Client: How does a small helical binder grip a site that mixes greasy side chains, charges and exposed backbone? The target is a DUF3168 domain-containing protein from Staphylococcus.

Target sequence: MSRHPLVRMYQLINSNDELVQLIKSKQKTKTDELPIFTFKIPETYQKTEYAPFIRLTVINLGNAVYRDNDSDHYLFSFAVETFAKSISEAYEISQKIISIFKTIDSKCFAQDLSEDEEFSLYNNMLSFRVLLNGKEQ

Starting binder: SRAVESLMEYILEQIAKLSPENQERFRERLEAIAERAKQGMSPLDILDQLFDLLEEVQRAEAAQQ

Modelled complex:
């Protein structure tokens, strides 16, 4: 059973000590686990008191683009959304996330800032693209 | 794990869109995955199993059109 590419991206950010410390330094309400969610943010966490927090989602899992003797490569696009109390906090965390994914040659091709007025949170959505080998799990 | 809990919640929401028969069988599979998590299976392996389940749930939803 191969590891899902979004799980691989999750592992990379969840295990980065600098990102972990940065997020923890900004938390008003301390938690025992990093606030990294997949797909859904539970309603109980959609509050400024739990910011900053991160959501991972899939944009596109493409078909194979490379062929070699016994492996395929494919393009994977995913989003990393940082929810924060301020624009500057969202950007600071986003820059660290960008630097993390540079280590696997994953380019950030879009950055979209929005405000969720209902919850008084800023959302900076980073869009990444990475070429993955299907056999390196 | 926050990632595991949030993906499970998302999958439950997707399951709720299905026929009662599909809801029952997919809930049973989700409960089995949750039990493996309680028994100490790695969060990464749990996430992989959840993505496999999500794919099947999404396929079942598409078939209901």
């Amino acid at each position: 059973m191969s590891r899902h590419p979004l799980v691989r991206m999750y592992q990379l950010i969840n295990s980065n000590d600098e990102l972990v410390q940065l997020i923890k330094s900004k938390q008003k309400t301390k938690t025992d686990e990093l606030p990294i969610f997949t797909f859904k943010i539970p309603e109980t966490y959609q509050k400024t008191e739990y910011a900053p927090f991160i959501r991972l989602t899939v944009i596109n899992l493409g078909n194979a683009v490379y062929r070699d003797n016994d492996s395929d490569h494919y393009l994977f696009s995913f989003a990393v959304e940082t929810f924060a109390k301020s624009i500057s906090e969202a950007y600071e965390i986003s820059q660290k996330i960008i630097s993390i994914f540079k280590t696997i040659d994953s380019k950030c091709f879009a950055q979209d800032l929005s405000e969720d007025e209902e919850f008084s949170l800023y959302n900076n959505m980073l869009s990444f693209r990475v070429l993955l080998n299907g056999k390196e799990q | 794990s926050r990632a595991v809990e949030s993906l499970m919640e998302y999958i439950l929401e997707q399951i709720a869109k299905l026929s009662p028969e599909n809801q029952e069988r997919f809930r049973e599979r989700l409960e089995a995955i949750a039990e493996r998590a309680k028994q100490g299976m790695s969060p990464l392996d749990i996430l992989d199993q959840l993505f496999d389940l999500l794919e099947e749930v999404q396929r079942a939803e598409a078939a209901q059109q």

Consultant: It has to cover the nonpolar patches while giving the polar groups partners to replace water. All the structures here, and all the gains, losses and ties, are computational estimates rather than measurements. The binder's first helix lies along the target's strand at Ile36, Phe37 and Thr38 and the loop after it. Its third helix meets the target's N-terminal stretch, from Arg3 to Gln11. Each design is compared with the parent sequence, meaning the best one so far.

Client: Hypothetically, would Leu47→Arg make this binder worse at binding the target or better?

Consultant: Far worse, by prediction. Leu47, on the third helix, rests against the target's Val7 and Tyr10, and with arginine no reliable binding arrangement emerges. A charge is probably hard to accommodate on that nonpolar patch.

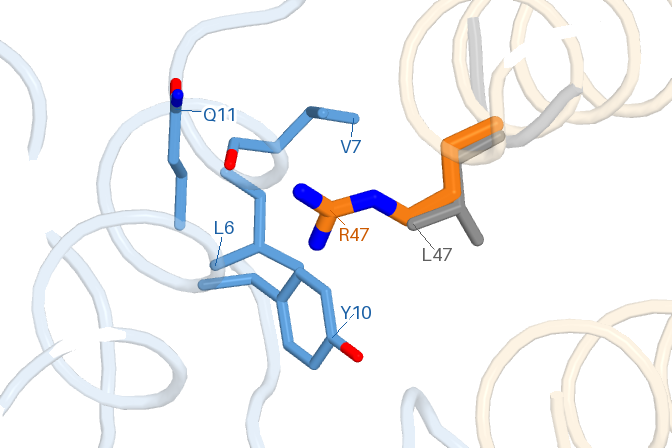
Leu47→Arg overlaid on the parent's pose near target Leu6, Val7, Tyr10 and Gln11, with the old side chain gray, the new one orange and target residues blue. Dashes in these pictures mark polar contacts in a single prediction; the text follows the consensus of the predictions, so the two can differ.

Client: Would Leu47→Met be a step backward?

Consultant: No, a predicted step forward, and it joins the parent sequence. Methionine touches the same target residues, Val7 and Tyr10, so the contacts alone don't explain the gain. Its flexible, unbranched chain may fit them more comfortably while staying nonpolar.

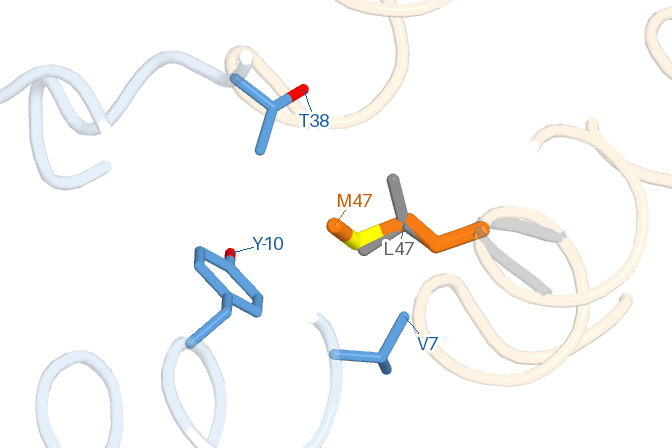
Leu47→Met beside target Val7, Tyr10 and Thr38.

Client: Would the Arg2→Val variant outcompete the parent sequence?

Consultant: No, it is expected to lose. Arg2, at the start of the first helix, lies against the target's Phe37 and Tyr45 and hydrogen-bonds to the latter. Valine keeps Phe37 and a backbone bond to target Glu33 but no longer reaches Tyr45. Binder Ala3 and Ser6 also lose hydrogen bonds to the target's strand, so a short side chain may anchor this end poorly.

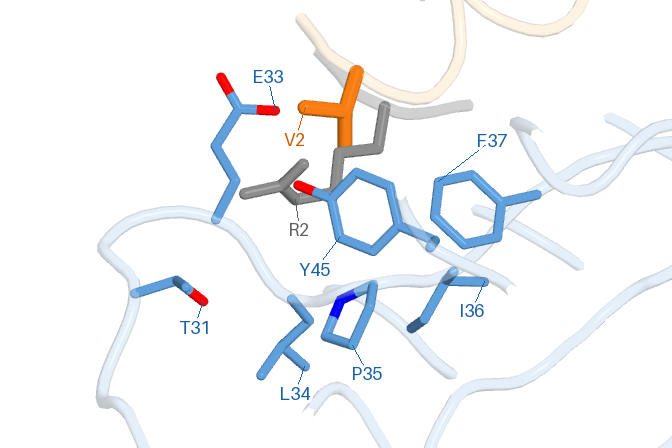
Arg2→Val with the target's Glu33, Phe37, Tyr45 and nearby residues.

Client: Would Glu9→Pro weaken or strengthen binding?

Consultant: The prediction is a severe weakening. Glu9 leans on the target's Lys40 and Pro42, whereas proline only grazes Lys40, and binder Glu5 ends up near the like-charged target Glu33. Proline cannot donate a backbone hydrogen bond, so it probably distorts the first helix.

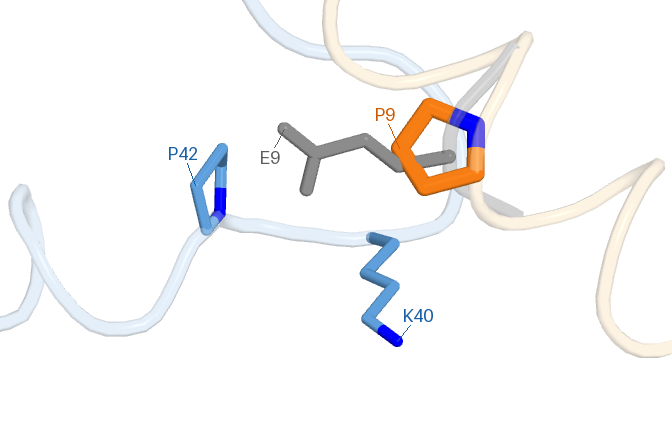
Glu9→Pro next to target Lys40 and Pro42.

Client: Is Leu44→Lys a step backward?

Consultant: Yes, modelled binding worsens sharply. Leu44, on the third helix, nestles among the target's Arg3, Val7, Tyr10 and Gln11. Lysine keeps only Gln11 and turns toward target Met1 and Ser2, while Arg3 trades its salt bridge with binder Asp45 for one with Asp52. I infer that the charge avoids the nonpolar patch and unsettles the helix's placement.

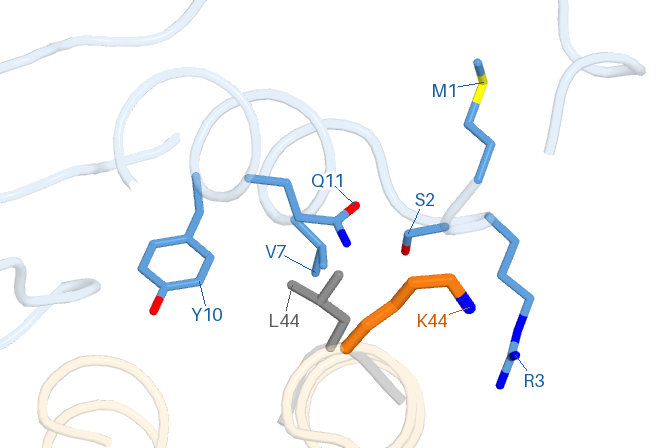
Leu44→Lys among target Met1, Ser2, Arg3, Val7, Tyr10 and Gln11.

Client: Would Phe51→Lys outcompete the parent sequence?

Consultant: No, it is predicted to lose badly. Phe51, further along the third helix, fills a space lined by the target's His4, Leu6, Val7 and Phe39. With lysine, the complex has no trustworthy arrangement. Burying a charge there would likely cost water contacts that these neighbours cannot replace.

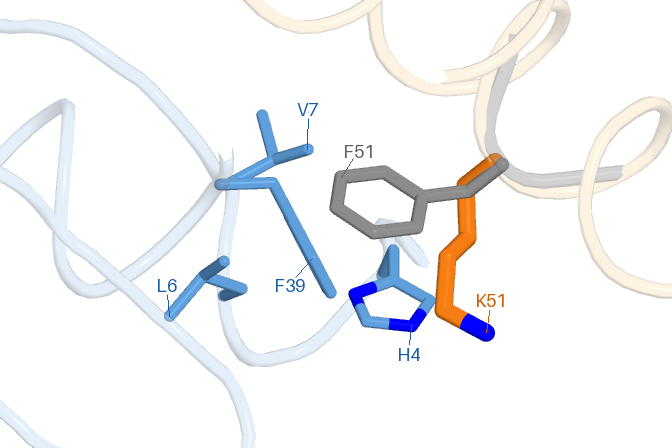
Phe51→Lys overlaid on the parent's pose near target His4, Leu6, Val7 and Phe39.

Client: Hypothetically, would Arg2→Phe make binding worse or better?

Consultant: Better, in the prediction, so the parent sequence now carries Phe2 and Met47. The ring gives up arginine's hydrogen bond to target Tyr45, but still touches Phe37 and Tyr45, keeps the backbone bond to Glu33, and adds packing against Thr31, Glu33, Leu34 and Pro35. Binder Leu7 also gains a backbone bond to target Thr38. Taken with valine, this suggests that the position rewards broad coverage, and that being nonpolar is not enough.

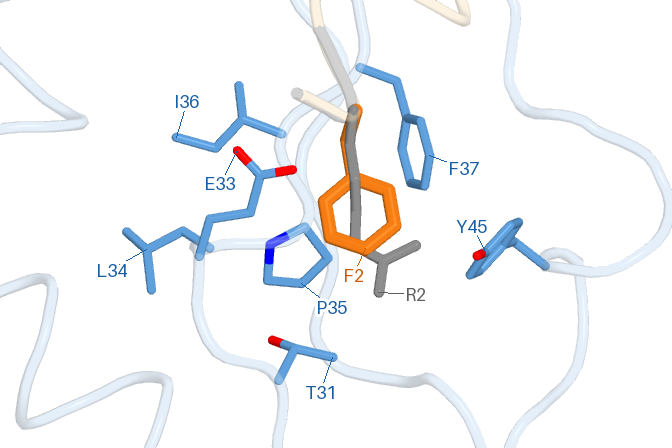
Arg2→Phe amid target Thr31, Glu33, Leu34, Pro35, Phe37 and Tyr45.

Client: Would Tyr10→Arg, in the binder's first helix, be a step backward?

Consultant: Yes, predicted binding falls. Both side chains lie against the target's Phe39, so no lost contact accounts for it. Perhaps a flat ring covers Phe39 better, or the positive charge sits poorly near target Lys40.

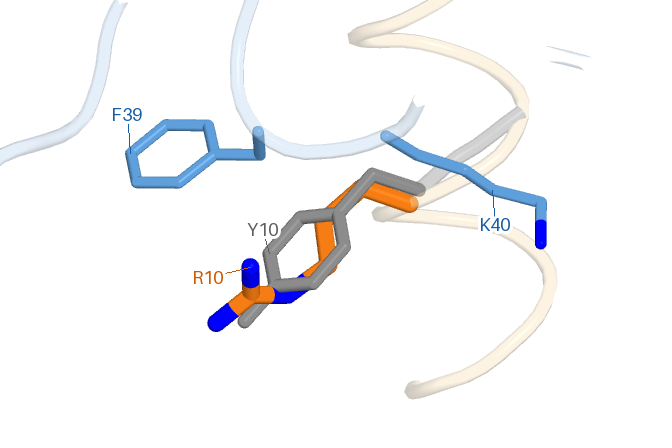
Binder Tyr10→Arg beside target Phe39 and Lys40.

Client: Would Ala3→Leu beat the parent sequence?

Consultant: No, it would plausibly lose. Ala3 sits close to the target's Tyr10, and its backbone hydrogen-bonds to Ile36 and Thr38. Leucine adds packing against those two but loses the bond to Ile36. Binder Leu44 also loses touch with target Val7, and Met47 with target Tyr10. The extra bulk seems to wedge the partners apart.

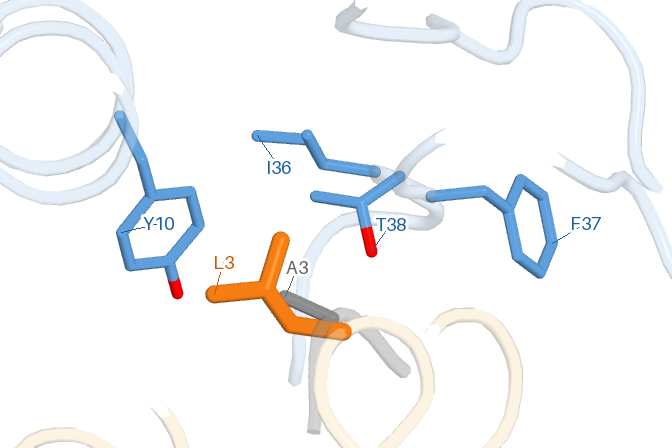
Ala3→Leu with target Tyr10, Ile36, Phe37 and Thr38.

Client: Would the binder's Tyr10→Phe make things worse or better?

Consultant: Neither, as modelled, so tyrosine stays. The ring still rests on target Phe39. The hydroxyl appears dispensable, and the contrast with arginine points to the uncharged aromatic ring as the useful part.

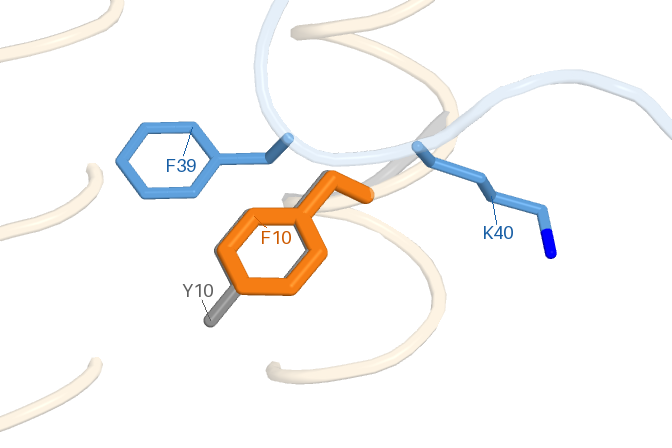
Binder Tyr10→Phe near target Phe39 and Lys40.

Client: Would Phe51→Ile be a step backward?

Consultant: No, the prediction is more like standing still, and the mutation is not kept. Isoleucine holds the target's His4 and Leu6 but lets go of Val7 and Phe39. Binder Leu54 picks up Phe39, and the first helix adds contacts with target Lys40 and Pro42 while losing two hydrogen bonds to Thr38. These changes may cancel, and an aromatic ring seems unnecessary here.

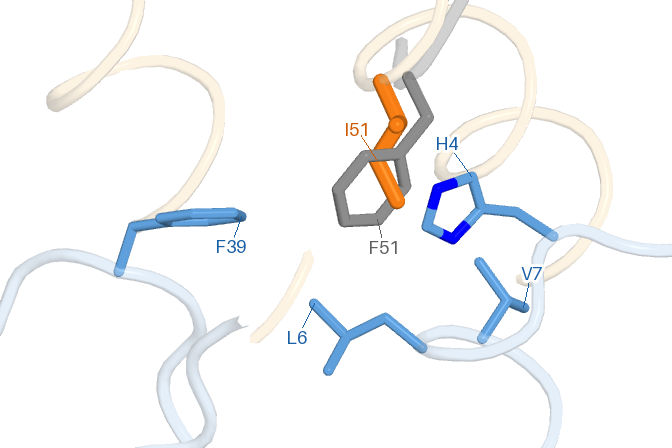
Phe51→Ile among target His4, Leu6, Val7 and Phe39.

Client: Would the Glu9→Asp variant outcompete the parent sequence?

Consultant: Plausibly not; they look evenly matched, and glutamate stays. Either acid lies against target Lys40. Since shortening is tolerated, proline's penalty more likely comes from its backbone effect or missing charge than from reduced reach.

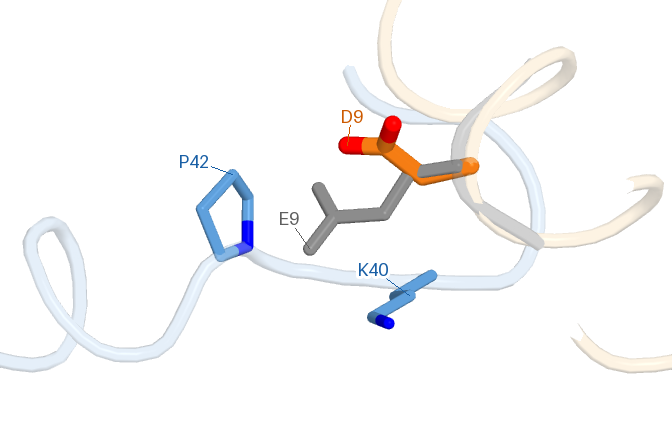
Glu9→Asp next to target Lys40 and Pro42.

Client: Hypothetically, would Ala3→Val bind worse or better?

Consultant: Worse, by prediction. Valine keeps the contact with target Tyr10 and the backbone bonds to Ile36 and Thr38, and adds packing on Thr38, so the contacts don't explain the drop. Its branching may crowd a tight spot or strain the helix. Both larger residues trail alanine.

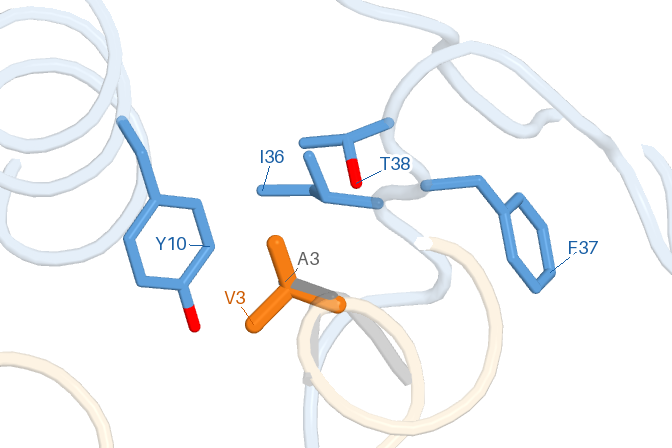
Ala3→Val with target Tyr10, Ile36, Phe37 and Thr38.

Client: Is Asp48→Pro a step backward?

Consultant: Yes, binding is expected to worsen. Asp48, on the third helix, forms a salt bridge with target Arg3 and a hydrogen bond to the backbone of His4. Proline touches Arg3 and Val7 but makes neither bond. Binder Asp45 loses its own bridge to Arg3, and Leu44 slips off Arg3 and Val7, perhaps because the helix is disturbed.

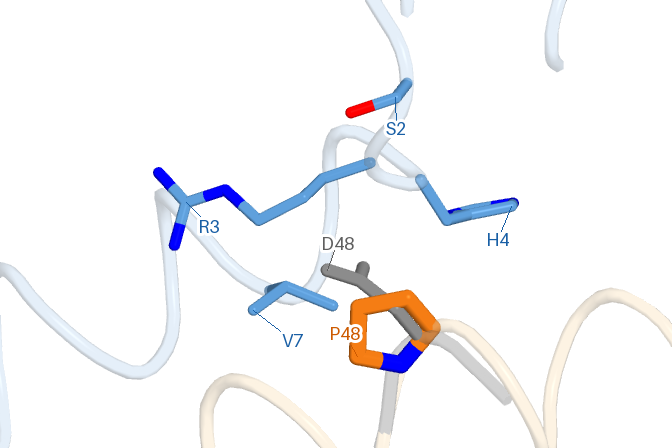
Asp48→Pro near target Ser2, Arg3, His4 and Val7.

Client: Would Asp48→Thr outcompete the parent sequence?

Consultant: No, it is predicted to lose. Threonine still touches target Arg3, but the salt bridge and the bond to His4 disappear, with no losses elsewhere. That suggests the carboxylate itself matters, and a hydroxyl is no substitute.

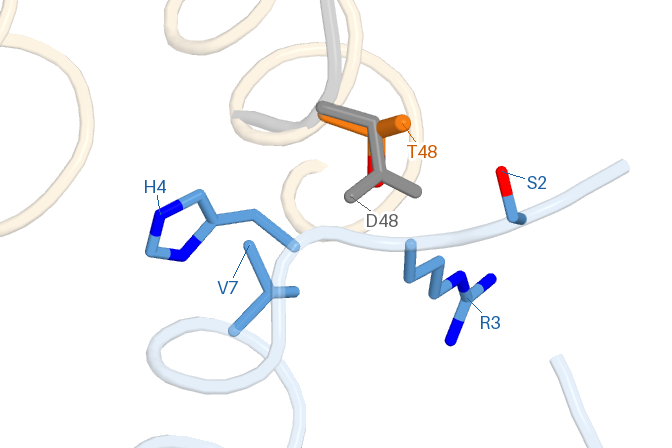
Asp48→Thr near target Ser2, Arg3, His4 and Val7.

Client: Would Leu7→Arg make this binder worse or better?

Consultant: Much worse, in the model. Binder Leu7, on the first helix, lies against target Phe39 and makes a backbone bond to Thr38. Arginine leaves no dependable picture of the complex. Presumably a long, charged side chain does not fit where the helix meets this nonpolar surface.

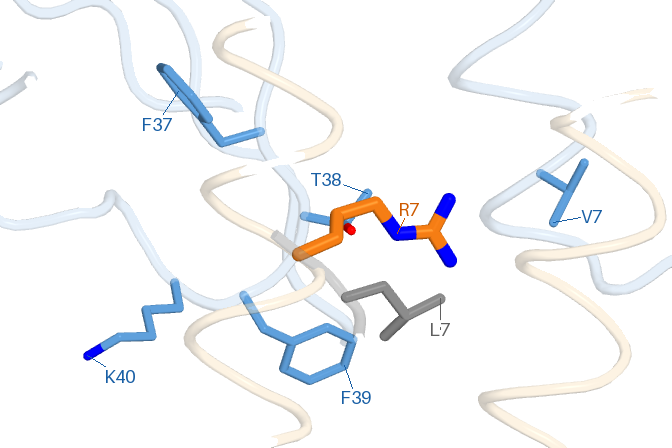
Leu7→Arg overlaid on the parent's pose near target Val7, Phe37, Thr38, Phe39 and Lys40.

Client: Would Phe51→Met be a step backward?

Consultant: No, a predicted step forward, and it is kept. Methionine gives up target Val7 but retains His4, Leu6 and Phe39, the last of which isoleucine misses. Binder Leu54 also reaches Phe39, binder Tyr10 meets target Lys40, and Leu44 gains a backbone bond to target Arg3. A flexible nonpolar chain may fill the space while letting both helices settle.

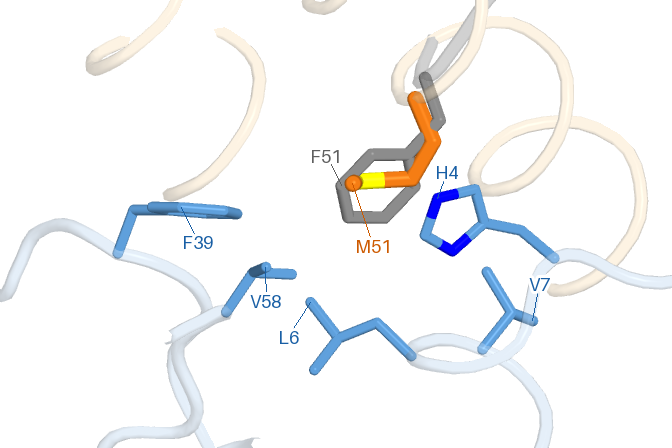
Phe51→Met among target His4, Leu6, Val7, Phe39 and Val58.

Client: Which design comes out best overall?

Consultant: The one with Arg2→Phe + Leu47→Met + Phe51→Met. It is predicted to bind far better than the starting binder, with a confidently modelled interface.

Final sequence: SFAVESLMEYILEQIAKLSPENQERFRERLEAIAERAKQGMSPLDIMDQLMDLLEEVQRAEAAQQ

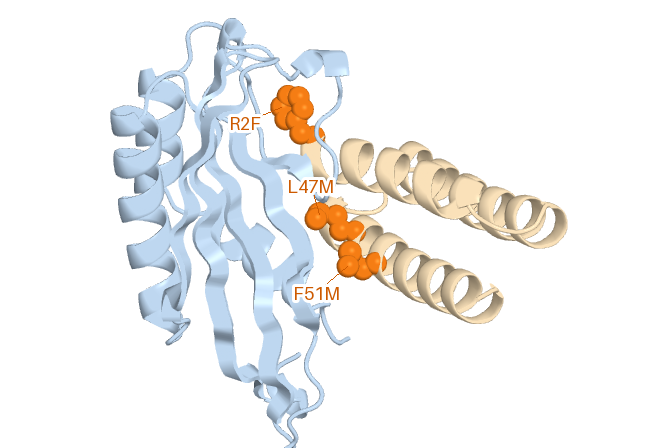
The whole final complex, with the target pale blue, the binder pale orange and the side chains that differ from the start as orange spheres.

Client: So what does this target want from a binder?

Consultant: On the first helix, the predictions favor a broad ring at position 2, spanning the target's Thr31 to Pro35 loop, Phe37 and Tyr45. They favor a small alanine at 3, which, with Ser6 and Leu7, hydrogen-bonds to the target's strand. Leucine at 7 and an aromatic ring at 10 cover target Phe39, while either acid at 9 sits by target Lys40, which also forms a salt bridge with binder Glu13.

On the third helix, they favor nonpolar side chains at 44, 47 and 51 against the target's Leu6, Val7, Tyr10 and Phe39, with leucine at 44 and methionine at the other two. Aspartate at 48 pairs with target Arg3, alongside binder Asp45, and bonds to the backbone of target His4.

They argue against positive charge at binder positions 7, 10, 44, 47 and 51, proline at 9 or 48, a short side chain at 2, extra bulk at 3, and giving up the carboxylate at 48.